# A nanobody against an IrrE N-terminal-like domain

A lone tyrosine, carried on a helix, stands out in a site otherwise built from strands and loops. It belongs to our target, an IrrE N-terminal-like domain-containing protein from Candidatus Pacearchaeota. The binder is a nanobody of 123 residues.

Target sequence: MGVYQGYQIFMRHHGKVIPLSLQEGHSGFFEVIRSIDIIAIGVNESLTQPEKVKTIIHEFVHLGIEREHIFGDYNSNPFNNMDKNDFTRYEENVESLTQDIYNCQPRFVEHIMQRFLRKD

Starting nanobody: QVQLVETGGGLVQAGGSLRLSCAASGSTSSILLMGWFRQAPGKEREFVATIWLPGGDTYYADSVKGRFTISRDNGKNMVYLQMHSLKPEDTAIYYCAAFVYLPSDRRGFKIYWGQGTQVTVSS

Co-folded model of the target and the binder:
């Protein structure tokens, strides 16, 4: 459920998936550009297509969980102020949900691939 | 690390046209989004138009849709705002903006602003 809420919020706010050259080990991120009310998901362009799909799903899970805070002040957002242990546990939970979705929701996975990763 | 210089502002009669230009220099390879904002005297700065550098997708404020066109020269770091059917309410200082992703910081985009160029539309 949370991943679909993240997807819906992303699409409602003119969401854009952007290929980027990120550091090794960094798969992606989401960011809210508050001045224009746009959500961007950056995806490391060096990743394989399956890894890119998982990265996008991962960010949708984040958006779904964090939805009540993403348009508020960045520095007062509790998800931007976790200590290391809380952040590690949070990321492990997000990753577990991501793997479950990737393995168990093939229609959604295909939709992500076609909608955001189709070559034009 | 990004410098923005706007040109093309001026005085024009209602119904007229102007074309604004913005030249970006410095560390421009990290710019993902460029756009135009405007601020009239006594009002808050408002969004006008943006263009995504990957893919070229554009987005406009409702108040300018159909009258203004944002574009980019891919061979140069130039962004343009073509303005048609100008109205007195379009009178404002127009600012170019560049949204830069900083790879060493996952906190988001840094916004760089130009100095602004005055557009005055007389009736």
């Amino acid at each position: 459920m949370g991943v679909y809420q993240g997807y819906q919020i992303f699409m409602r706010h003119h969401g854009k998936v952007i290929p980027l050259s990120l550091q090794e080990g960094h798969s992606g991120f989401f960011e809210v550009i508050r001045s224009i009310d746009i959500i961007a998901i950056g995806v490391n362009e060096s990743l394989t297509q399956p890894e890119k799909v998982k990265t996008i799903i991962h960010e949708f899970v984040h958006l779904g969980i964090e939805r009540e805070h993403i348009f508020g002040d960045y520095n007062s957002n509790p998800f931007n102020n976790m200590d290391k242990n809380d952040f590690t546990r949070y990321e492990e939970n997000v990753e577990s949900l991501t793997q479950d979705i990737y393995n168990c929701q093939p229609r959604f996975v295909e939709h992500i691939m076609q909608r955001f990763l189709r070559k034009d | 690390q990004v410098q923005l210089v706007e040109t093309g502002g001026g005085l024009v009669q209602a119904g007229g046209s102007l074309r604004l230009s913005c030249a970006a220099s410095g560390s421009t390879s990290s710019i993902l989004l460029m756009g135009w904002f405007r601020q009239a005297p006594g009002k808050e700065r408002e969004f006008v138009a943006t263009i995504w550098l990957p893919g070229g997708d554009t987005y406009y404020a409702d108040s300018v849709k159909g009258r203004f066109t944002i574009s980019r020269d891919n061979g140069k770091n130039m962004v343009y705002l073509q303005m048609h059917s100008l109205k007195p309410e379009d009178t404002a200082i127009y600012y170019c903006a560049a949204f830069v992703y900083l790879p060493s910081d996952r906190r988001g985009f840094k916004i760089y602003w130009g100095q602004g160029t005055q557009v005055t539309v007389s009736s």

All structures and outcomes here are computed, and none has been confirmed by experiment. Residues are numbered sequentially along each chain, without an antibody numbering scheme. Each variant is built on, and compared with, the best design so far, which we call the template. The first template is the starting nanobody, for which the model finds no reliable binding pose.

## CDR3 and the strand around Glu31

The first variant has lysine in place of Arg107 and asparagine in place of Gly108. Our model suggests that the pair greatly enhances recognition of the target. A defined pose emerges, with Lys107 just brushing the target's Glu31 and Val32. Asn108 rests on the target's Phe29 and hydrogen bonds to Glu31 through both backbone and side chain. An amide offers bonding groups that glycine lacks, which may anchor the loop, although this variant cannot separate the two edits. Both enter the template.

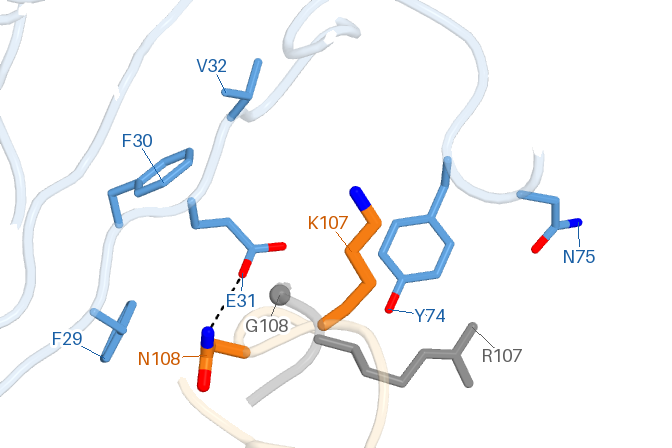
Lysine in place of Arg107 and asparagine in place of Gly108 near the target's Phe29, Glu31 and Val32, with old side chains gray, new ones orange and target residues blue. Dashes in these pictures mark polar contacts in a single prediction; the description keeps to bonds found in a majority of the models.

With isoleucine in place of Phe109, the next variant is predicted to perform better than the template. The phenylalanine lay against the target's Phe29, Glu31 and Ala40. Isoleucine instead packs against Glu31 and Ile33 and makes a backbone hydrogen bond to Glu31. Beta-branched residues favor an extended backbone, so this one plausibly helps CDR3 line up with the target strand. We keep Ile109.

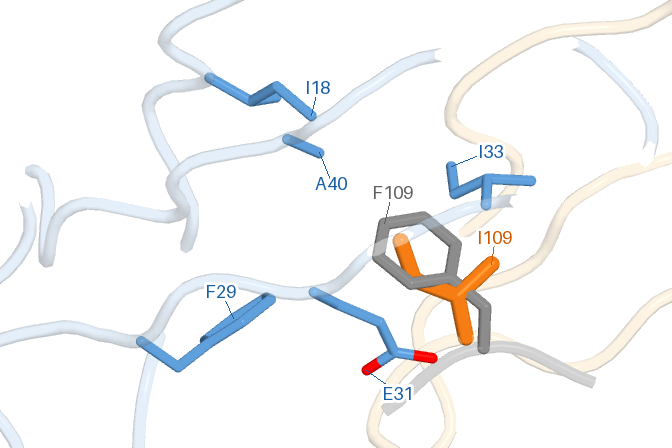
Isoleucine in place of Phe109, with the target's Phe29, Glu31, Ile33 and Ala40.

## CDR2 and CDR3 across the site

Swapping in phenylalanine in place of Trp52 and tyrosine in place of Arg106 leaves a much weaker predicted binder. In the template, Trp52 of CDR2 covers the target's Lys16 and Ile18, while Arg106 of CDR3 leans on the helix tyrosine, Tyr74, and hydrogen bonds to Asn75. The variant has no dependable pose, so we cannot tell whether the smaller ring, the lost charge or both are responsible. The template stands.

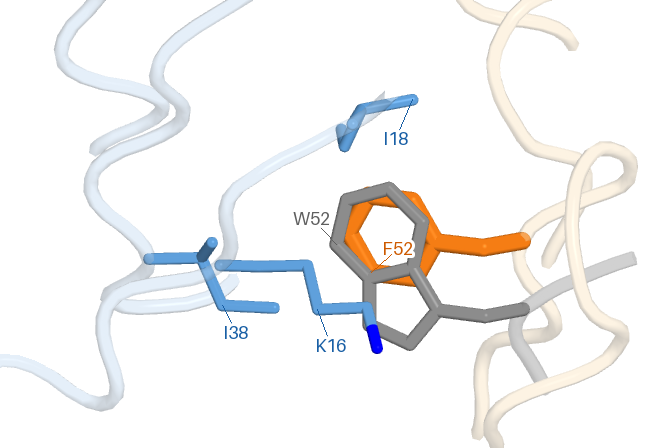
Phenylalanine in place of Trp52, with the target's Lys16, Ile18 and Ile38.

Three edits come together next: arginine in place of Pro54, asparagine in place of Phe99 and glycine in place of Asp105. The set is expected to raise affinity. Pro54 had no consistent contact, whereas the long arginine reaches the backbone of the target's Pro19 with a hydrogen bond. Phe99 packed against the target's Ile33 and Ile36, and Asn99 only grazes Ile33 and Ser35. Gly105 gives up the aspartate's faint contact with Tyr74.

Nearby, the binder's Lys107 settles against Tyr74, and Arg106 loses its bond to Asn75. The new bond from Arg54 is an attractive explanation, but no edit is tested alone. All three are carried forward.

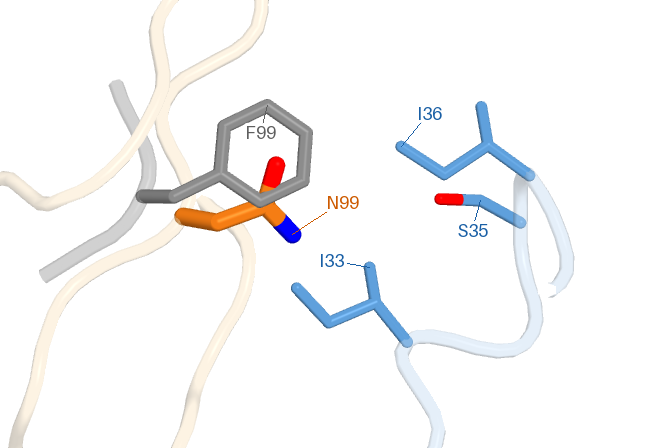
Asparagine in place of Phe99, with the target's Ile33, Ser35 and Ile36.

With proline in place of Asn99, the nanobody is modelled to bind far worse. Light contact with the target's Ile33 and Ser35 gives way to light contact with Ile36. Elsewhere, the binder's Trp52 gains the target's Ile38 and Arg106 gains Phe87, but Tyr59 leaves Ile38 and Asn108 loses a hydrogen bond to Glu31. Proline restricts the backbone and has no amide hydrogen, so it may distort the base of CDR3. Asn99 stays.

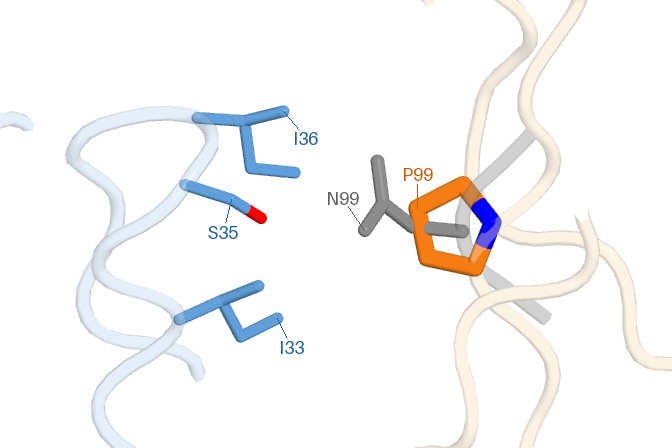
Proline in place of Asn99, with the target's Ile33, Ser35 and Ile36.

## The patches around the target's Leu20 and Ile36

For methionine in place of Leu33 together with arginine in place of Tyr101, the computed verdict is strongly detrimental. In the template, Leu33 of CDR1 sits at the fringe of the target's Ile33 and Ile36, and Tyr101 of CDR3 lies on Leu20, Leu22 and Phe29. The variant cannot be placed with confidence. A charged group is a likely mismatch for that hydrophobic trio, though the methionine may contribute. Neither edit is kept.

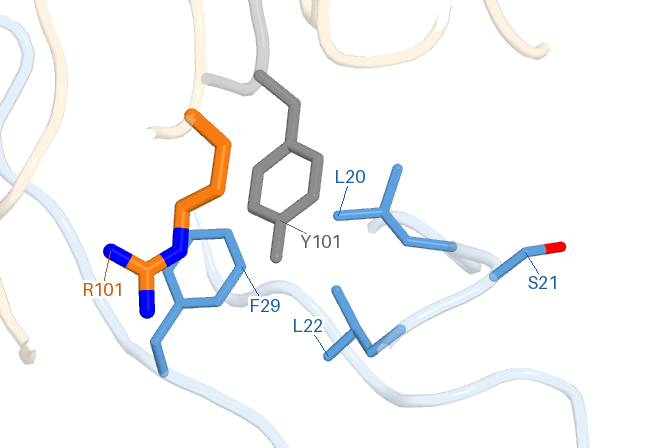
Arginine in place of Tyr101, with the target's Leu20, Ser21, Leu22 and Phe29.

Now take alanine in place of Asp57, phenylalanine in place of Tyr101 and tyrosine in place of Arg106. Our model suggests that together they severely hinder recognition, and it offers no trustworthy pose. Alanine cannot make the salt bridge that Asp57 forms with the target's Lys16. Phenylalanine retains the ring of Tyr101 but drops its hydroxyl. Tyrosine removes an arginine that in this template packs against the target's Asn80 and bonds to the backbone of Phe79. The salt bridge is a reasonable suspect, but the loss cannot be assigned to one edit, and the template is unchanged.

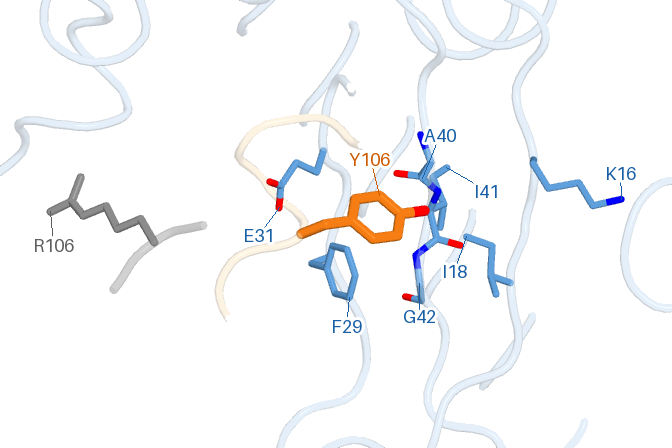
Tyrosine in place of Arg106, in the variant overlaid on the earlier design's pose, with target residues including Lys16, Ile18, Phe29 and Glu31.

A variant with tyrosine in place of Leu33 and aspartate in place of Tyr101 is predicted to perform far worse than the template. Again no convincing pose forms. Aspartate would put a short, charged side chain where a ring covered the target's Leu20, Leu22 and Phe29, and tyrosine would bring a hydroxyl toward Ile33 and Ile36. Either could be costly on a nonpolar surface. Both are discarded.

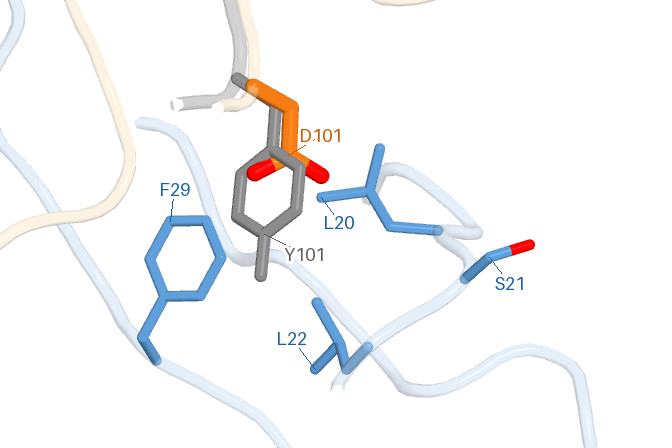
Aspartate in place of Tyr101, in the variant overlaid on the earlier design's pose, with the target's Leu20, Ser21, Leu22 and Phe29.

## Around Tyr74

Asparagine in place of Arg106 leaves an about equally good binder in the prediction. The arginine's contacts with the target's Phe79 and Asn80 are exchanged for a hydrogen bond to Tyr74. We can infer that this template does not need a positive charge here. With no clear gain, it retains Arg106.

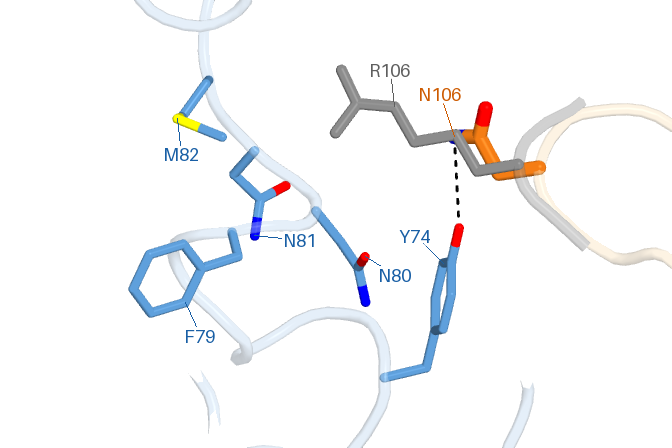
Asparagine in place of Arg106, with the target's Tyr74, Phe79 and Asn80.

## From Phe29 to Ile38

Isoleucine in place of Leu33 is expected to lower affinity sharply. Both isomers make only glancing contact with the target's Ile33 and Ile36, so the local contacts do not explain the drop. Elsewhere, the framework residue Phe37 loses the target's Ile36, and Arg106 gains a salt bridge to Glu66. Branching next to the backbone may shift how the nanobody sits. Leu33 remains.

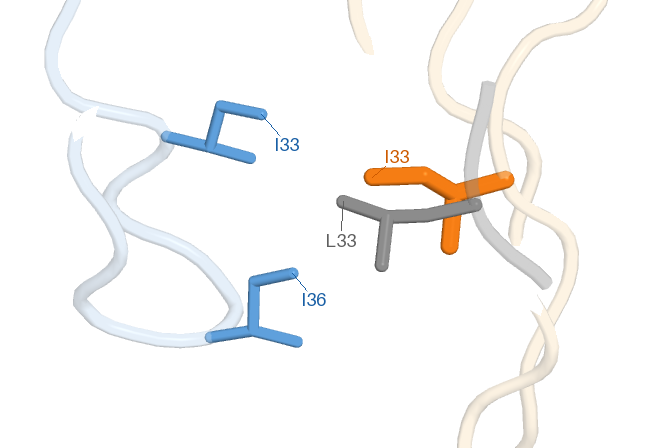
Isoleucine in place of the binder's Leu33, with the target's Ile33 and Ile36.

Serine in place of Asn108 makes the modelled binding much worse. Serine preserves the packing on the target's Phe29 and the backbone bond to Glu31, but the side-chain hydrogen bond disappears, probably because serine is too short. This single edit supports a real role for the asparagine introduced in the first variant, and we keep Asn108.

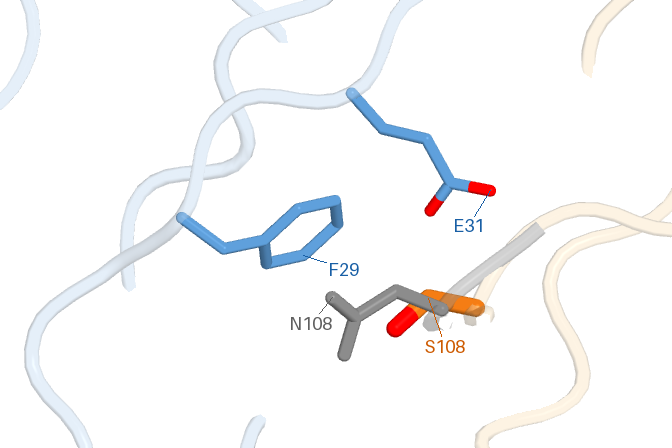
Serine in place of Asn108, with the target's Phe29 and Glu31.

For phenylalanine in place of Leu33, the computed verdict is beneficial. Where leucine skimmed two target isoleucines, the ring packs against three: Ile33, Ile36 and Ile38. The binder also gains hydrogen bonds from Tyr59 to the target's Lys16 and from Asn99 to Ser35. A broad, flat, nonpolar side chain seems to fill space that leucine left open. Phe33 joins the template.

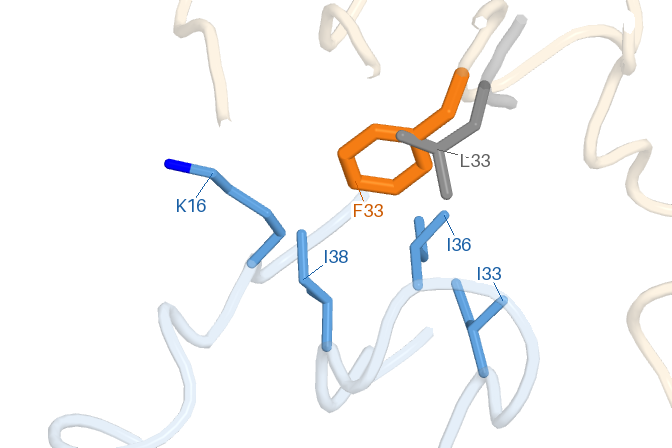
Phenylalanine in place of Leu33, with the target's Lys16, Ile33, Ile36 and Ile38.

Our model suggests that leucine in place of Ile111 has little effect on recognition. This CDR3 position goes from brushing the target's Ser35 to packing against it, and the binder's Arg54 adds packing on Pro19. A small polar residue presumably offers little reward for closer hydrophobic contact. The template keeps Ile111.

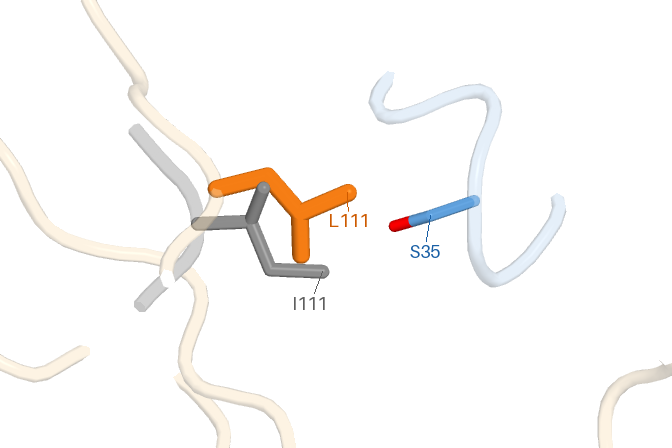
Leucine in place of Ile111, beside the target's Ser35.

With tryptophan in place of Phe33, the variant is predicted to fall far below the template. The packing on the target's Ile33, Ile36 and Ile38 gives way to an uncertain pose. The double ring is probably too large for a space that accommodates a single one. Phe33 is retained.

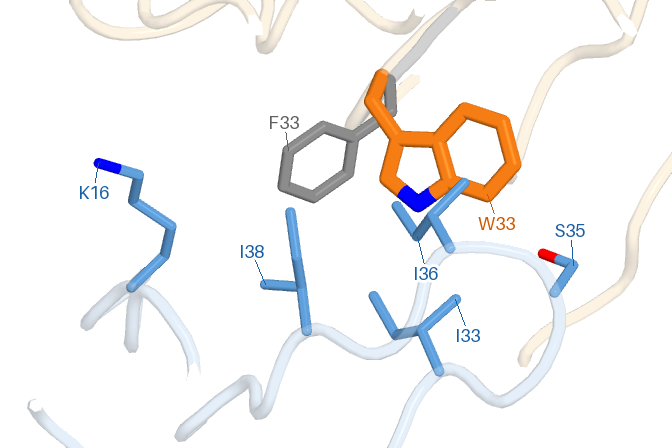
Tryptophan in place of Phe33, in the variant overlaid on the earlier design's pose, with the target's Ile33, Ile36 and Ile38.

## Lys16, Ile18 and the helix

On the current template, phenylalanine in place of Trp52 and tyrosine in place of Arg106 give a stronger predicted binder. Trp52 by now packs only against the target's Lys16, whereas Phe52 reaches Ile18 as well, and Arg54 also gains Ile18. Tyr106 trades the arginine's packing and hydrogen bond at Asn80 for packing on Tyr74, which Lys107 no longer contacts. Both edits are kept, with their individual shares unknown.

This same pair abolished the modelled pose earlier. Since then, binder positions 33, 54, 99 and 105 have changed, and they may now seat the loops so that the new rings fit. An edit's effect depends on the design that receives it.

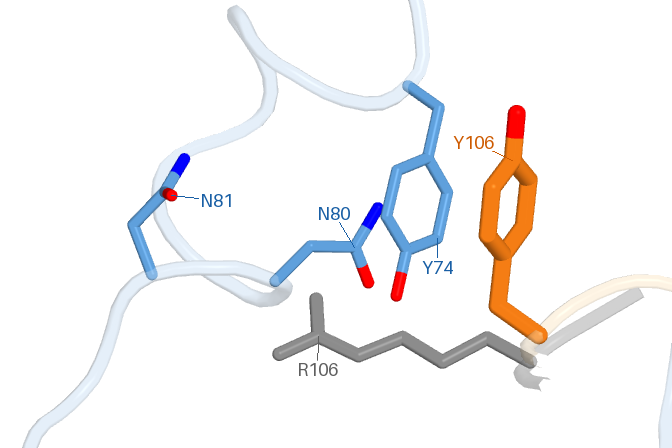
Tyrosine in place of Arg106, with the target's Tyr74, Asn80 and Asn81.

## What this target asks of a binder

That last variant is the best design overall. It is predicted to bind far better than the starting nanobody, with a confidently modelled interface.

Final nanobody: QVQLVETGGGLVQAGGSLRLSCAASGSTSSILFMGWFRQAPGKEREFVATIFLRGGDTYYADSVKGRFTISRDNGKNMVYLQMHSLKPEDTAIYYCAANVYLPSGYKNIKIYWGQGTQVTVSS

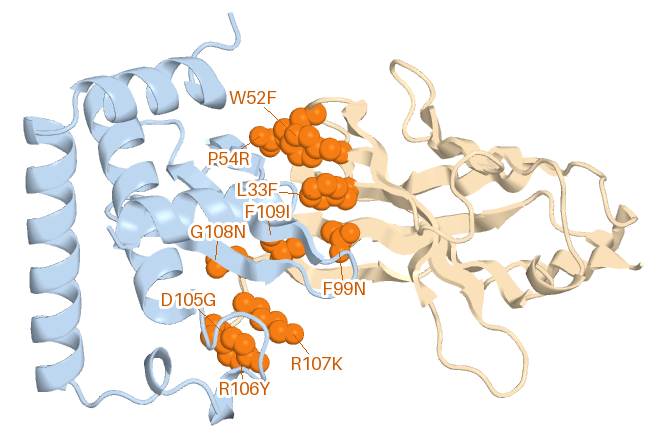
The final complex, with the target pale blue, the binder pale orange and side chains that differ from the start as orange spheres.

The predictions favor a CDR3 that follows the target strand at Glu31, with asparagine at binder position 108 for its side-chain hydrogen bond and isoleucine at 109 for packing and a backbone bond. They also favor rings on the hydrophobic patches. Phenylalanine at binder position 33 covers the target's Ile33, Ile36 and Ile38, and Tyr101 covers Leu20, Leu22 and Phe29, although Tyr101 is never edited alone.

In the favored design, CDR2 surrounds the target's Lys16 with Phe52, Tyr59 and the negative charge of Asp57, while Arg54 bonds to the backbone of Pro19. Binder Tyr106 meets the target's Tyr74, but the pairing of Phe52 with Tyr106 helps only in the later template.

The predictions disfavor isoleucine or tryptophan at binder position 33, proline at 99 and serine at 108. With less certainty, because other edits accompany them, they also argue against a charge at 101 and against removing the aspartate at 57.